The target was the DNA repair protein RadC from Enterobacteriaceae, possibly a single domain of it: MKQQLPLFAIALPASAQQTIREAITLLENQLREPGTPFTSSQSVRDWLRLQFATLEREVFIVIFLDNQHQLLAYEILFQGTINSITVHPREVVKAGLKHNAAAAVLAHNHPSGYAEPSTADRQITECLKQTLALVEIRLLDHLIIGGMDIVSLAERGWL

The starting design was a 65-residue minibinder: SRARRRRLMRRLRFLVRRLIRLMKRNKANSRSEHHHEYEAENARLYRKLERVAAQIKRVIKKLAQ

Predicted structure:
């Protein structure tokens, strides 16, 4: 029962805020349906863009998938500046097992609008890849959102 | 029908992208140290955001049918 990501940092019309929440829910529900796998869906990218669009700080999530790569759940790993103290692989593994995940995707935003992965982004990706593999959860990708731009570490060959 | 649902989802994604672009422009104007110079533009952006949100809401309702 994870909540949607934090609401927008800037003022928006009240009708727009409610409609955005409804759109996020609809896109998310589509990702849970049989059919198009999560990893091949353009709806995933629009869902992420919409959730991260106006955030003032970094928000890092893990997305858990079943064997057909359909959305099971997602959880916020942290908000704010990344450091090794704020990400605990043990807790990520516990969450993945709680949801009976077969696979996972990491996602986070760069408030700067620049989607290029940092060294810290690559380090945490490798750490979680190795950790999740021990419990048979495949880390499929890490998506970094900078405004409308999205960089996939998998497409870069770094997964 | 699956064709109708696919068409509505494409429309939804297009409108969502349009909404995000408007939100980004509004955010940039609001953070500017010269924000008072953008009051008229921000009012226009606000109305555009409401209009696009209404279009999204209509698509969502059609998808629920």
């Amino acid at each position: 029962m994870k909540q949607q990501l934090p609401l927008f940092a800037i003022a928006l019309p009240a009708s727009a805020q409610q409609t955005i929440r409804e759109a996020i829910t609809l896109l998310e529900n589509q990702l849970r349906e049989p059919g198009t796998p999560f990893t091949s869906s353009q709806s995933v990218r629009d869902w992420l863009r919409l959730q991260f669009a106006t955030l003032e700080r970094e928000v890092f999530i893990v997305i858990f998938l079943d064997n057909q790569h359909q959305l099971l759940a997602y959880e916020i790993l942290f908000q704010g500046t990344i450091n090794s103290i704020t990400v605990h692989p043990r807790e990520v593994v516990k969450a993945g097992l709680k949801h009976n995940a077969a696979a996972a995707v990491l996602a986070h935003n760069h408030p700067s609008g620049y989607a290029e992965p940092s060294t810290a982004d690559r380090q945490i990706t490798e750490c979680l890849k190795q950790t999740l593999a021990l419990v048979e959860i495949r880390l499929l990708d890490h998506l970094i959102i900078g405004g409308m731009d999205i960089v996939s570490l998998a497409e870069r060959g770094w997964l | 029908s699956r064709a109708r649902r696919r068409r509505l989802m494409r429309r939804l994604r297009f409108l969502v992208r349009r909404l995000i672009r408007l939100m980004k422009r509004n955010k940039a104007n609001s953070r500017s140290e010269h924000h008072h110079e953008y009051e008229a533009e921000n009012a226009r952006l606000y109305r555009k955001l409401e209009r696009v949100a209404a279009q999204i809401k209509r698509v969502i309702k059609k998808l629920a049918q």

The site combined a largely nonpolar target helix, running through A16, I20, A23 and L26, with a second helical stretch carrying D46, R49 and L50, and with neighbouring loops. Binder helix 1 laid L12, V16, L19 and I20 against this surface, while its R5, R17 and R31 formed salt bridges with target E33, D46 and E56, respectively. Binder helix 2 followed the target from the loop at L12 and P13 to L26.

All structures here were computer models, and all outcomes were predictions drawn from them rather than measurements. Each step was compared with the incumbent, the best design up to that point.

Step 1 was E50->M. Benchmarked against the starting design, the variant ranked far higher for predicted binding. The glutamate, on binder helix 2, had rested against target P13, and methionine kept that contact while extending to A16. Proline and alanine side chains offer nothing to a charge, so a flexible nonpolar residue probably suited them better. Binder M9 also gained a contact with target L27, and binder R13 a hydrogen bond to target Q30. The variant became the incumbent.

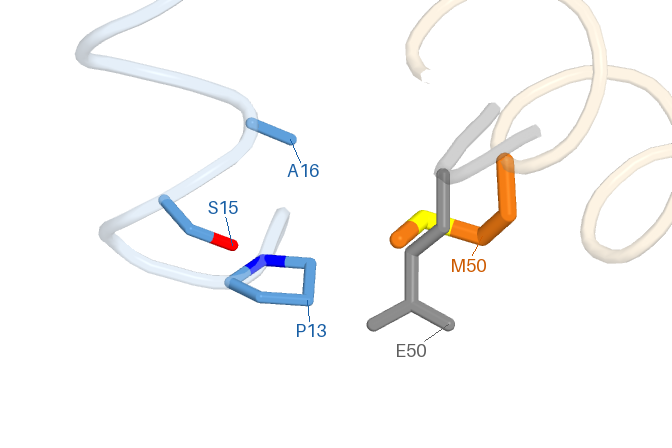
E50->M beside target P13, S15 and A16, with the old side chain gray, the new one orange and target residues blue. Each close-up shows one of several predicted models, with close polar atoms joined by dashes; the text counts only contacts that most of the models share.

In step 2, R13->Y/K27->Y rendered the modelled binder far less sticky toward the target. On helix 1, R13 had touched target L27, S43 and D46 and hydrogen-bonded to Q30 and S43; tyrosine hydrogen-bonded to D46 instead. Binder Y27 reached the backbone of target G113. The binder shifted, losing packing against target D46, R49 and M148, which may explain the cost. Neither mutation was kept.

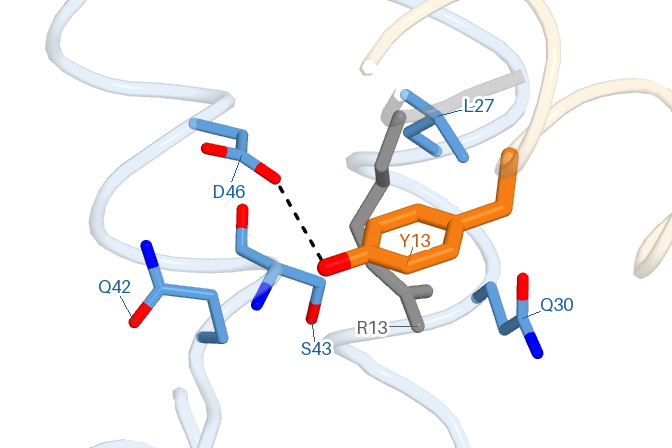
R13->Y among target L27, Q30, Q42, S43 and D46.

Step 3 entered R17->G/Y46->I, and the computed verdict was a greatly impaired binder. Binder R17 had paired with target D46 and lain against M148, while binder Y46 had only grazed target A11 and P13. The variant could not be placed reliably, so its contacts were unknown. Glycine removes the side chain and tends to destabilize a helix, a plausible cause, but the two mutations were not separated.

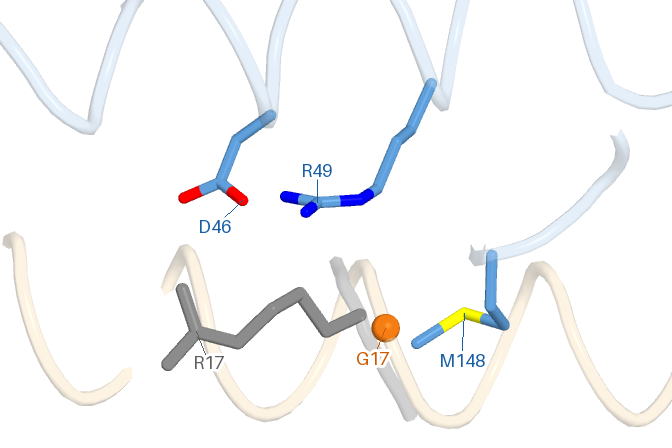
R17->G near target D46, R49 and M148.

The change in step 4 was K57->A, and the predicted hold on the target became much looser. Lysine and alanine at this helix 2 position both merely brushed target T19. Elsewhere, binder R17 came close to the like charge of target R49, but the local contacts did not explain so large a loss. K57 stayed.

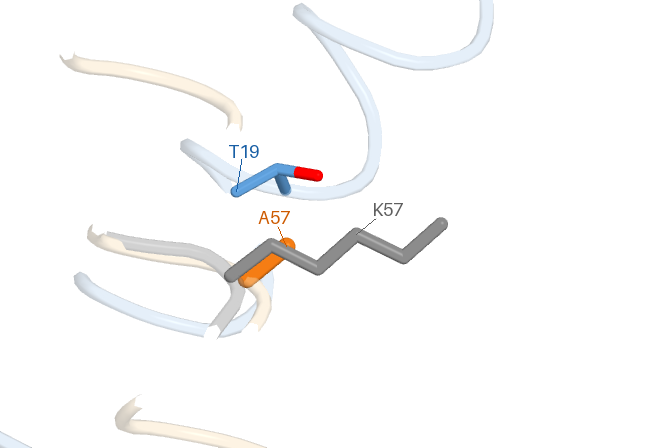
K57->A next to target T19.

With L19->P/R31->S engineered into the binder in step 5, the target was expected to find it a much looser partner. Binder L19 had packed against target I20, whereas proline met F8. Neither residue at binder position 31 held a stable contact. Proline lacks the backbone hydrogen that a helix needs, so it may have distorted helix 1, although it was not tested alone. Added packing against target L12, A16 and A23 did not compensate.

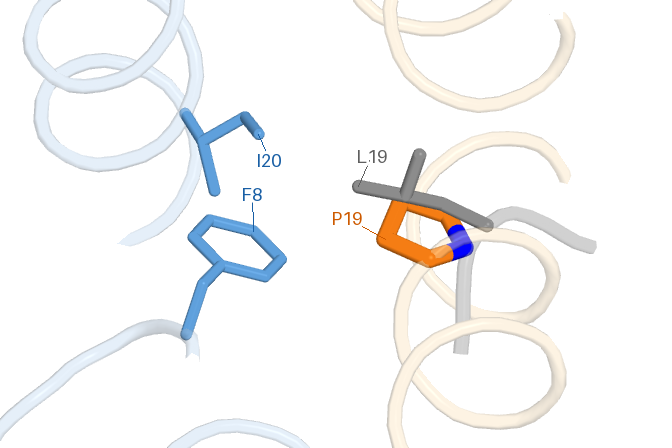
L19->P with target F8 and I20.

Step 6 was I56->K. Set against the incumbent, it ranked far lower for predicted binding. The isoleucine on helix 2 had sat against target T19, and with lysine no dependable binding arrangement emerged. This face of the target helix is mostly nonpolar, so a charge there would probably lose water without gaining a partner.

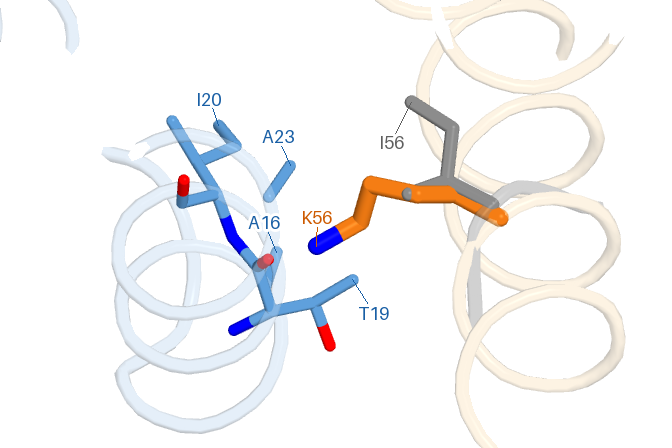
I56->K, laid onto the earlier design's pose, with target A16, T19, I20 and A23.

In step 7, K27->Y left the modelled binder about as sticky as before. Lysine had skimmed target T54, L55 and E56, while tyrosine leaned on A9 and E56. Since this mutation was harmless alone, the loss in step 2 probably came from R13->Y or from the combination. The incumbent still carried only E50->M.

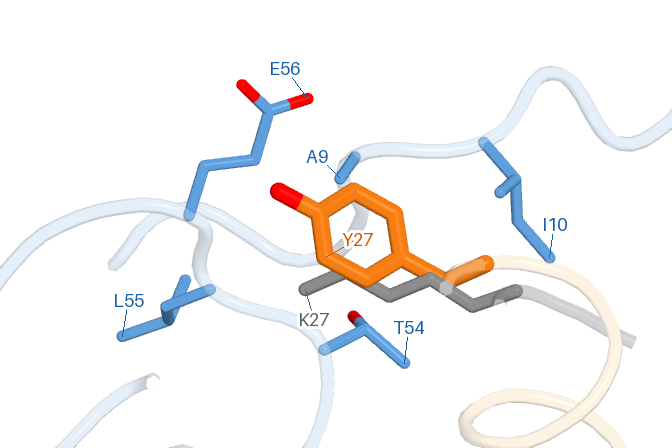
K27->Y beside target A9, I10, T54, L55 and E56.

For step 8, I20->H, the predicted verdict was a severely impaired binder. Binder I20, on helix 1, had nestled among target R49, L50, A53 and M148, and the histidine variant had no trustworthy placement. Those target residues, including the hydrocarbon stem of the arginine, formed a greasy pocket that likely suited an aliphatic side chain better than a polar ring.

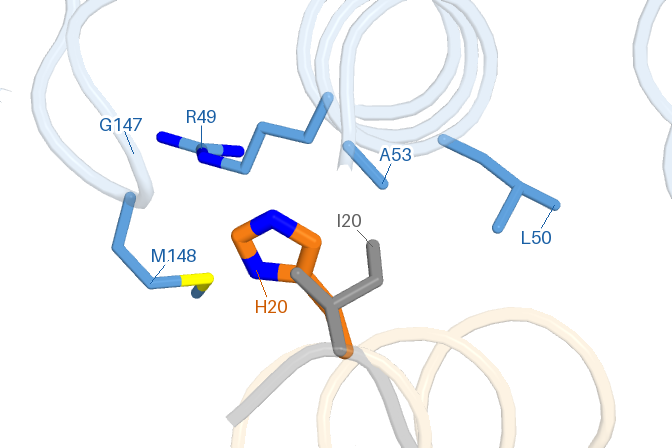
I20->H among target R49, L50, A53, G147 and M148.

Step 9 made the change K24->V, and the computed hold tightened. The lysine on helix 1 had made only glancing contact with the target loop from G146 to M148, whereas valine settled onto G147. Glycine leaves its backbone exposed, and a compact nonpolar group may have covered it better than a mobile, charged one. Binder K27 gained packing on target T54, although binder M9 and R17 lost theirs on target L27 and M148, respectively. V24 was carried forward.

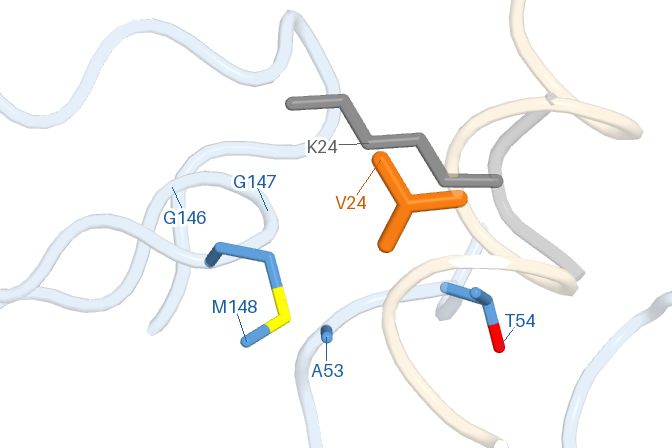
K24->V with target A53, T54, G146, G147 and M148.

Given N26->Y/A53->I in step 10, the binder was predicted to be a tighter partner. On helix 1, N26 had lacked any lasting contact, but tyrosine reached target I10. On helix 2, A53 had scarcely met target A16 and T19, and isoleucine packed against both. Binder Y46 also gained contact with target I10 and L12. Both larger side chains plausibly buried more nonpolar surface, though their shares of the gain were unknown. Both joined the incumbent.

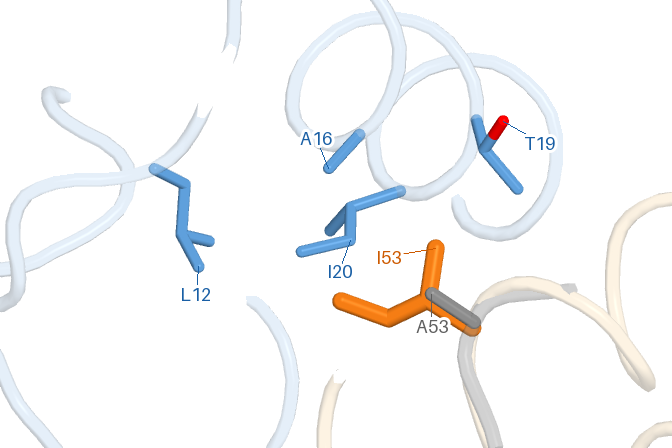
A53->I facing target L12, A16, T19 and I20.

Step 11 combined M9->Q/I56->K, which ranked far below the incumbent for predicted binding. Binder M9 had lain across target L26 and Q30, and binder I56 against target T19; the variant's position on the target was uncertain. Lysine at 56 had been enough to cause a large loss in step 6, making it the likelier cause and leaving the glutamine's effect unresolved.

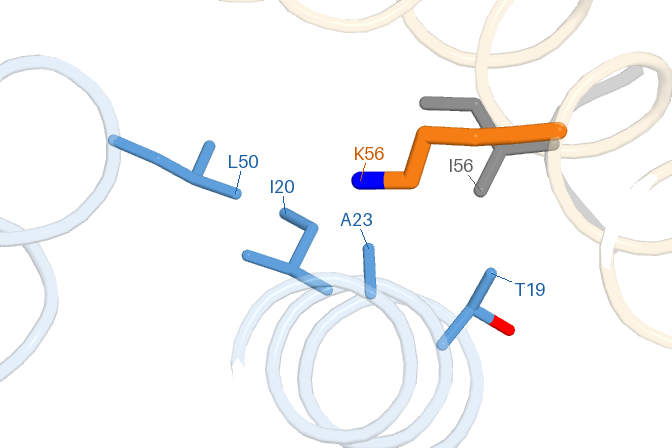
I56->K near target T19, I20, A23 and L50.

In step 12, R13->K/I20->V rendered the binder stickier in the prediction. Like the arginine before it, K13 touched target L27 and hydrogen-bonded to Q30, but it replaced packing on S43 with a hydrogen bond. Binder V20 retained the isoleucine's contacts with target R49, L50 and M148. Each mutation preserved the chemistry in a smaller side chain, perhaps allowing a closer fit. Neither could be credited alone, and the pair was carried forward.

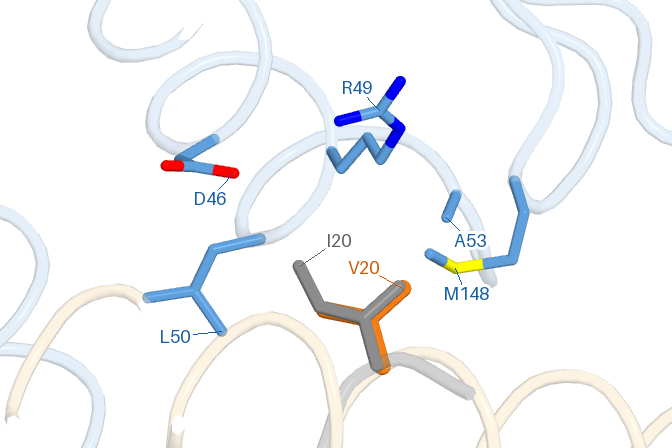
I20->V among target D46, R49, L50, A53 and M148.

Step 13 entered K27->F, and the computed verdict was a roughly equivalent binder. By now the lysine rested on target T54 and hydrogen-bonded to the backbones of L55 and P111. Phenylalanine cannot make those bonds, and it packed against target A9, T54 and E56, while binder Y46 lost contact with target I10 and its hydrogen bond to A11. Gains and losses may have cancelled, and K27 remained.

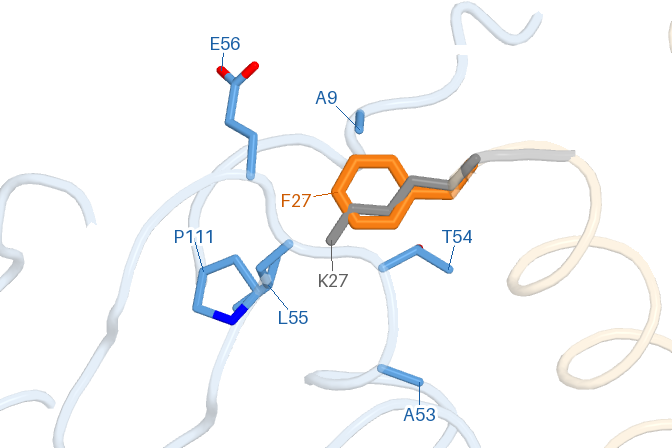
K27->F beside target A9, T54, L55, E56 and P111.

The change in step 14 was L12->F/R17->Y, and the predicted hold was neither clearly tighter nor looser. Binder L12 had touched target L26, and phenylalanine spread across A23, L26 and L27. Binder Y17 gave up the salt bridge to target D46 and lay against M148. Meanwhile binder K13 and V16 lost packing on target L27, and binder I60 on target L26, suggesting that new contacts largely displaced existing ones. The incumbent stood.

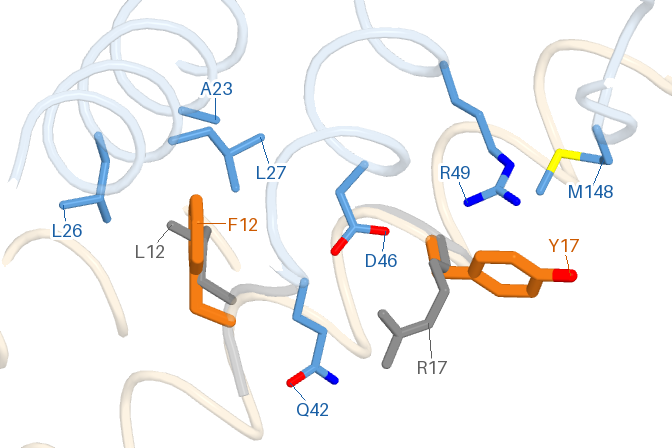
L12->F/R17->Y with target A23, L26, L27, D46, R49 and M148.

With M9->Y built in at step 15, the target was expected to find the binder an essentially unchanged partner. Methionine had rested on target Q30; tyrosine covered L26 as well and hydrogen-bonded to its backbone. A new hydrogen bond often just replaces one to water, which may be why the extra contact brought no advantage. M9 was retained.

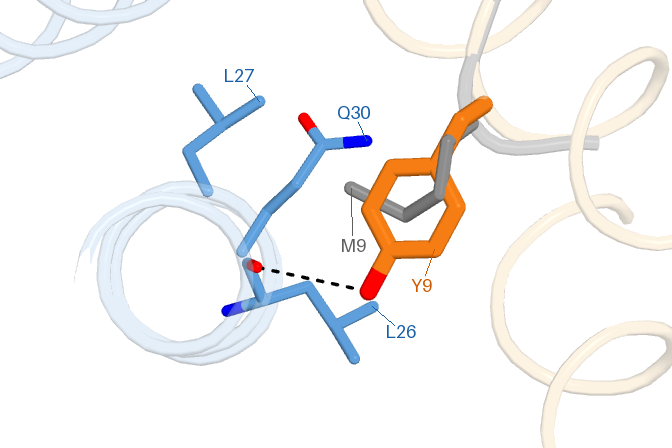
M9->Y against target L26, L27 and Q30.

Step 16 returned to K27->Y, which ranked about level with the current incumbent for predicted binding. Tyrosine packed against target A9 and T54 but lost the lysine's backbone hydrogen bonds. Binder R31 exchanged its salt bridge with target E56 for a hydrogen bond to the backbone of P111. This loop region seemed to accept either set of interactions, and the mutation was not adopted.

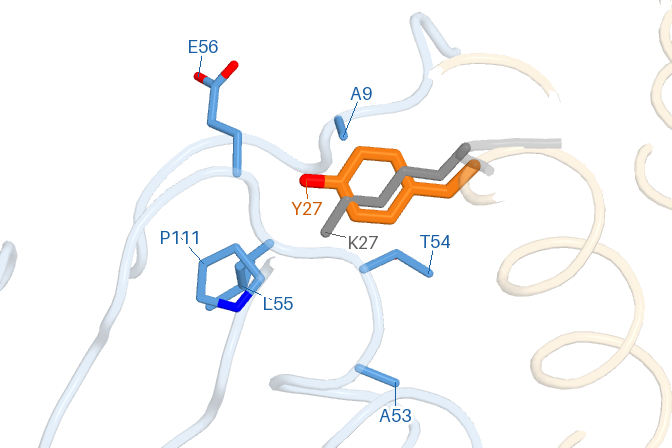
K27->Y near target A9, T54, L55, E56 and P111.

In step 17, K13->E made the modelled binder no more or less sticky to any clear degree. Glutamate preserved the hydrogen bonds to target Q30 and S43, although it lost the packing on L27 and sat near the like charge of D46. Hydrogen bonding therefore appeared to matter more here than the sign of the charge. The incumbent kept K13.

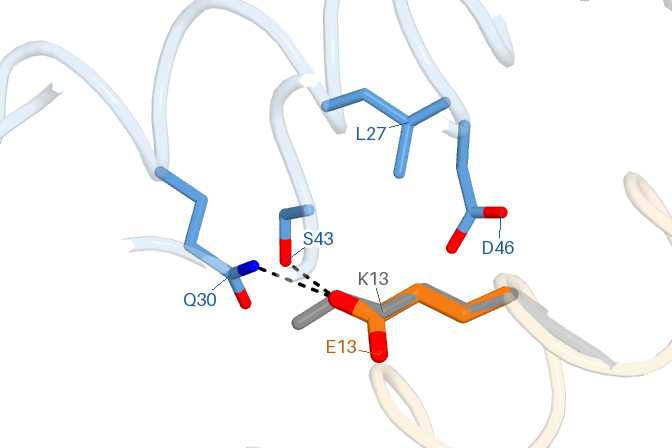
K13->E among target L27, Q30, S43 and D46.

For step 18, K13->Q/V16->K, the predicted verdict was a greatly impaired binder. Glutamine held the hydrogen bond to target S43 but lost those contacts the lysine had made with Q30 and L27, and binder Y46 lost its bond to the backbone of target A11. Binder K16 lay against target L27 and L50, as valine had. Placing a charge between leucines was probably the larger cost, given the tolerance at position 13 in step 17, but it was not tested alone.

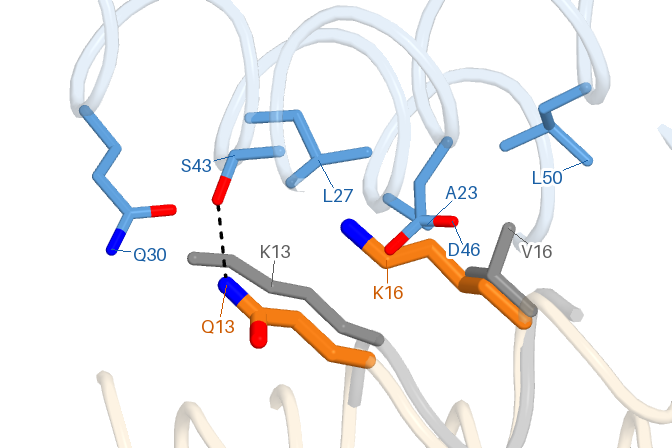
K13->Q/V16->K with target A23, L27, Q30, S43, D46 and L50.

The best design overall was the incumbent from step 12, carrying R13->K/I20->V/K24->V/N26->Y/E50->M/A53->I. It ranked far above the start for predicted binding, and its interface was modelled with confidence.

Its sequence was: SRARRRRLMRRLKFLVRRLVRLMVRYKANSRSEHHHEYEAENARLYRKLMRVIAQIKRVIKKLAQ

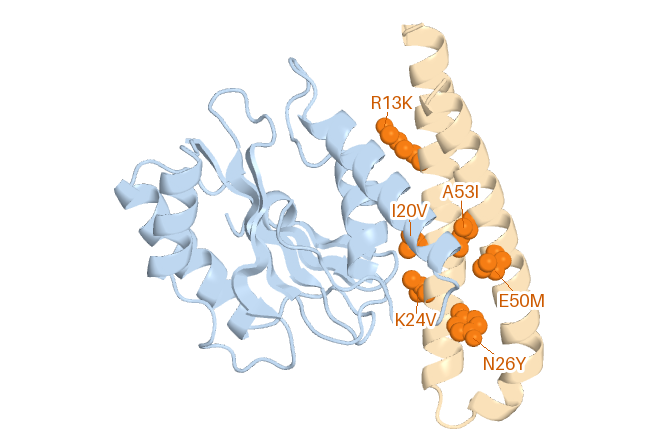
The whole final complex, with the target pale blue, the binder pale orange and the side chains that differ from the start as orange spheres.

Taken together, the predictions favored a nonpolar face spanning both binder helices. On helix 1, that meant aliphatic residues at 16 and 20 against target L27, L50 and M148, flanked by leucines at 12 and 19. It also meant a compact valine at 24 on target G147. On helix 2, it meant methionine at 50 over target P13 and A16, and isoleucines at 53, 56 and 60 along the target helix from A16 to L26. Binder I53 was favored jointly with a tyrosine at 26 that reached target I10.

Around that core, the predictions favored a flexible polar residue at binder position 13, able to hydrogen-bond to both target Q30 and S43, and preferred lysine to alanine at binder position 57 for reasons the contacts left unclear. Binder arginines at 5, 17 and 31 met the target's acidic residues, though none was shown to be essential. Aromatic rings at binder positions 9 or 27, or at 12 and 17 together, brought no predicted gain. The things to avoid were charged or polar side chains at binder positions 20 and 56 and, on the weaker evidence of paired mutations, lysine at 16, tyrosine at 13, and glycine or proline within helix 1.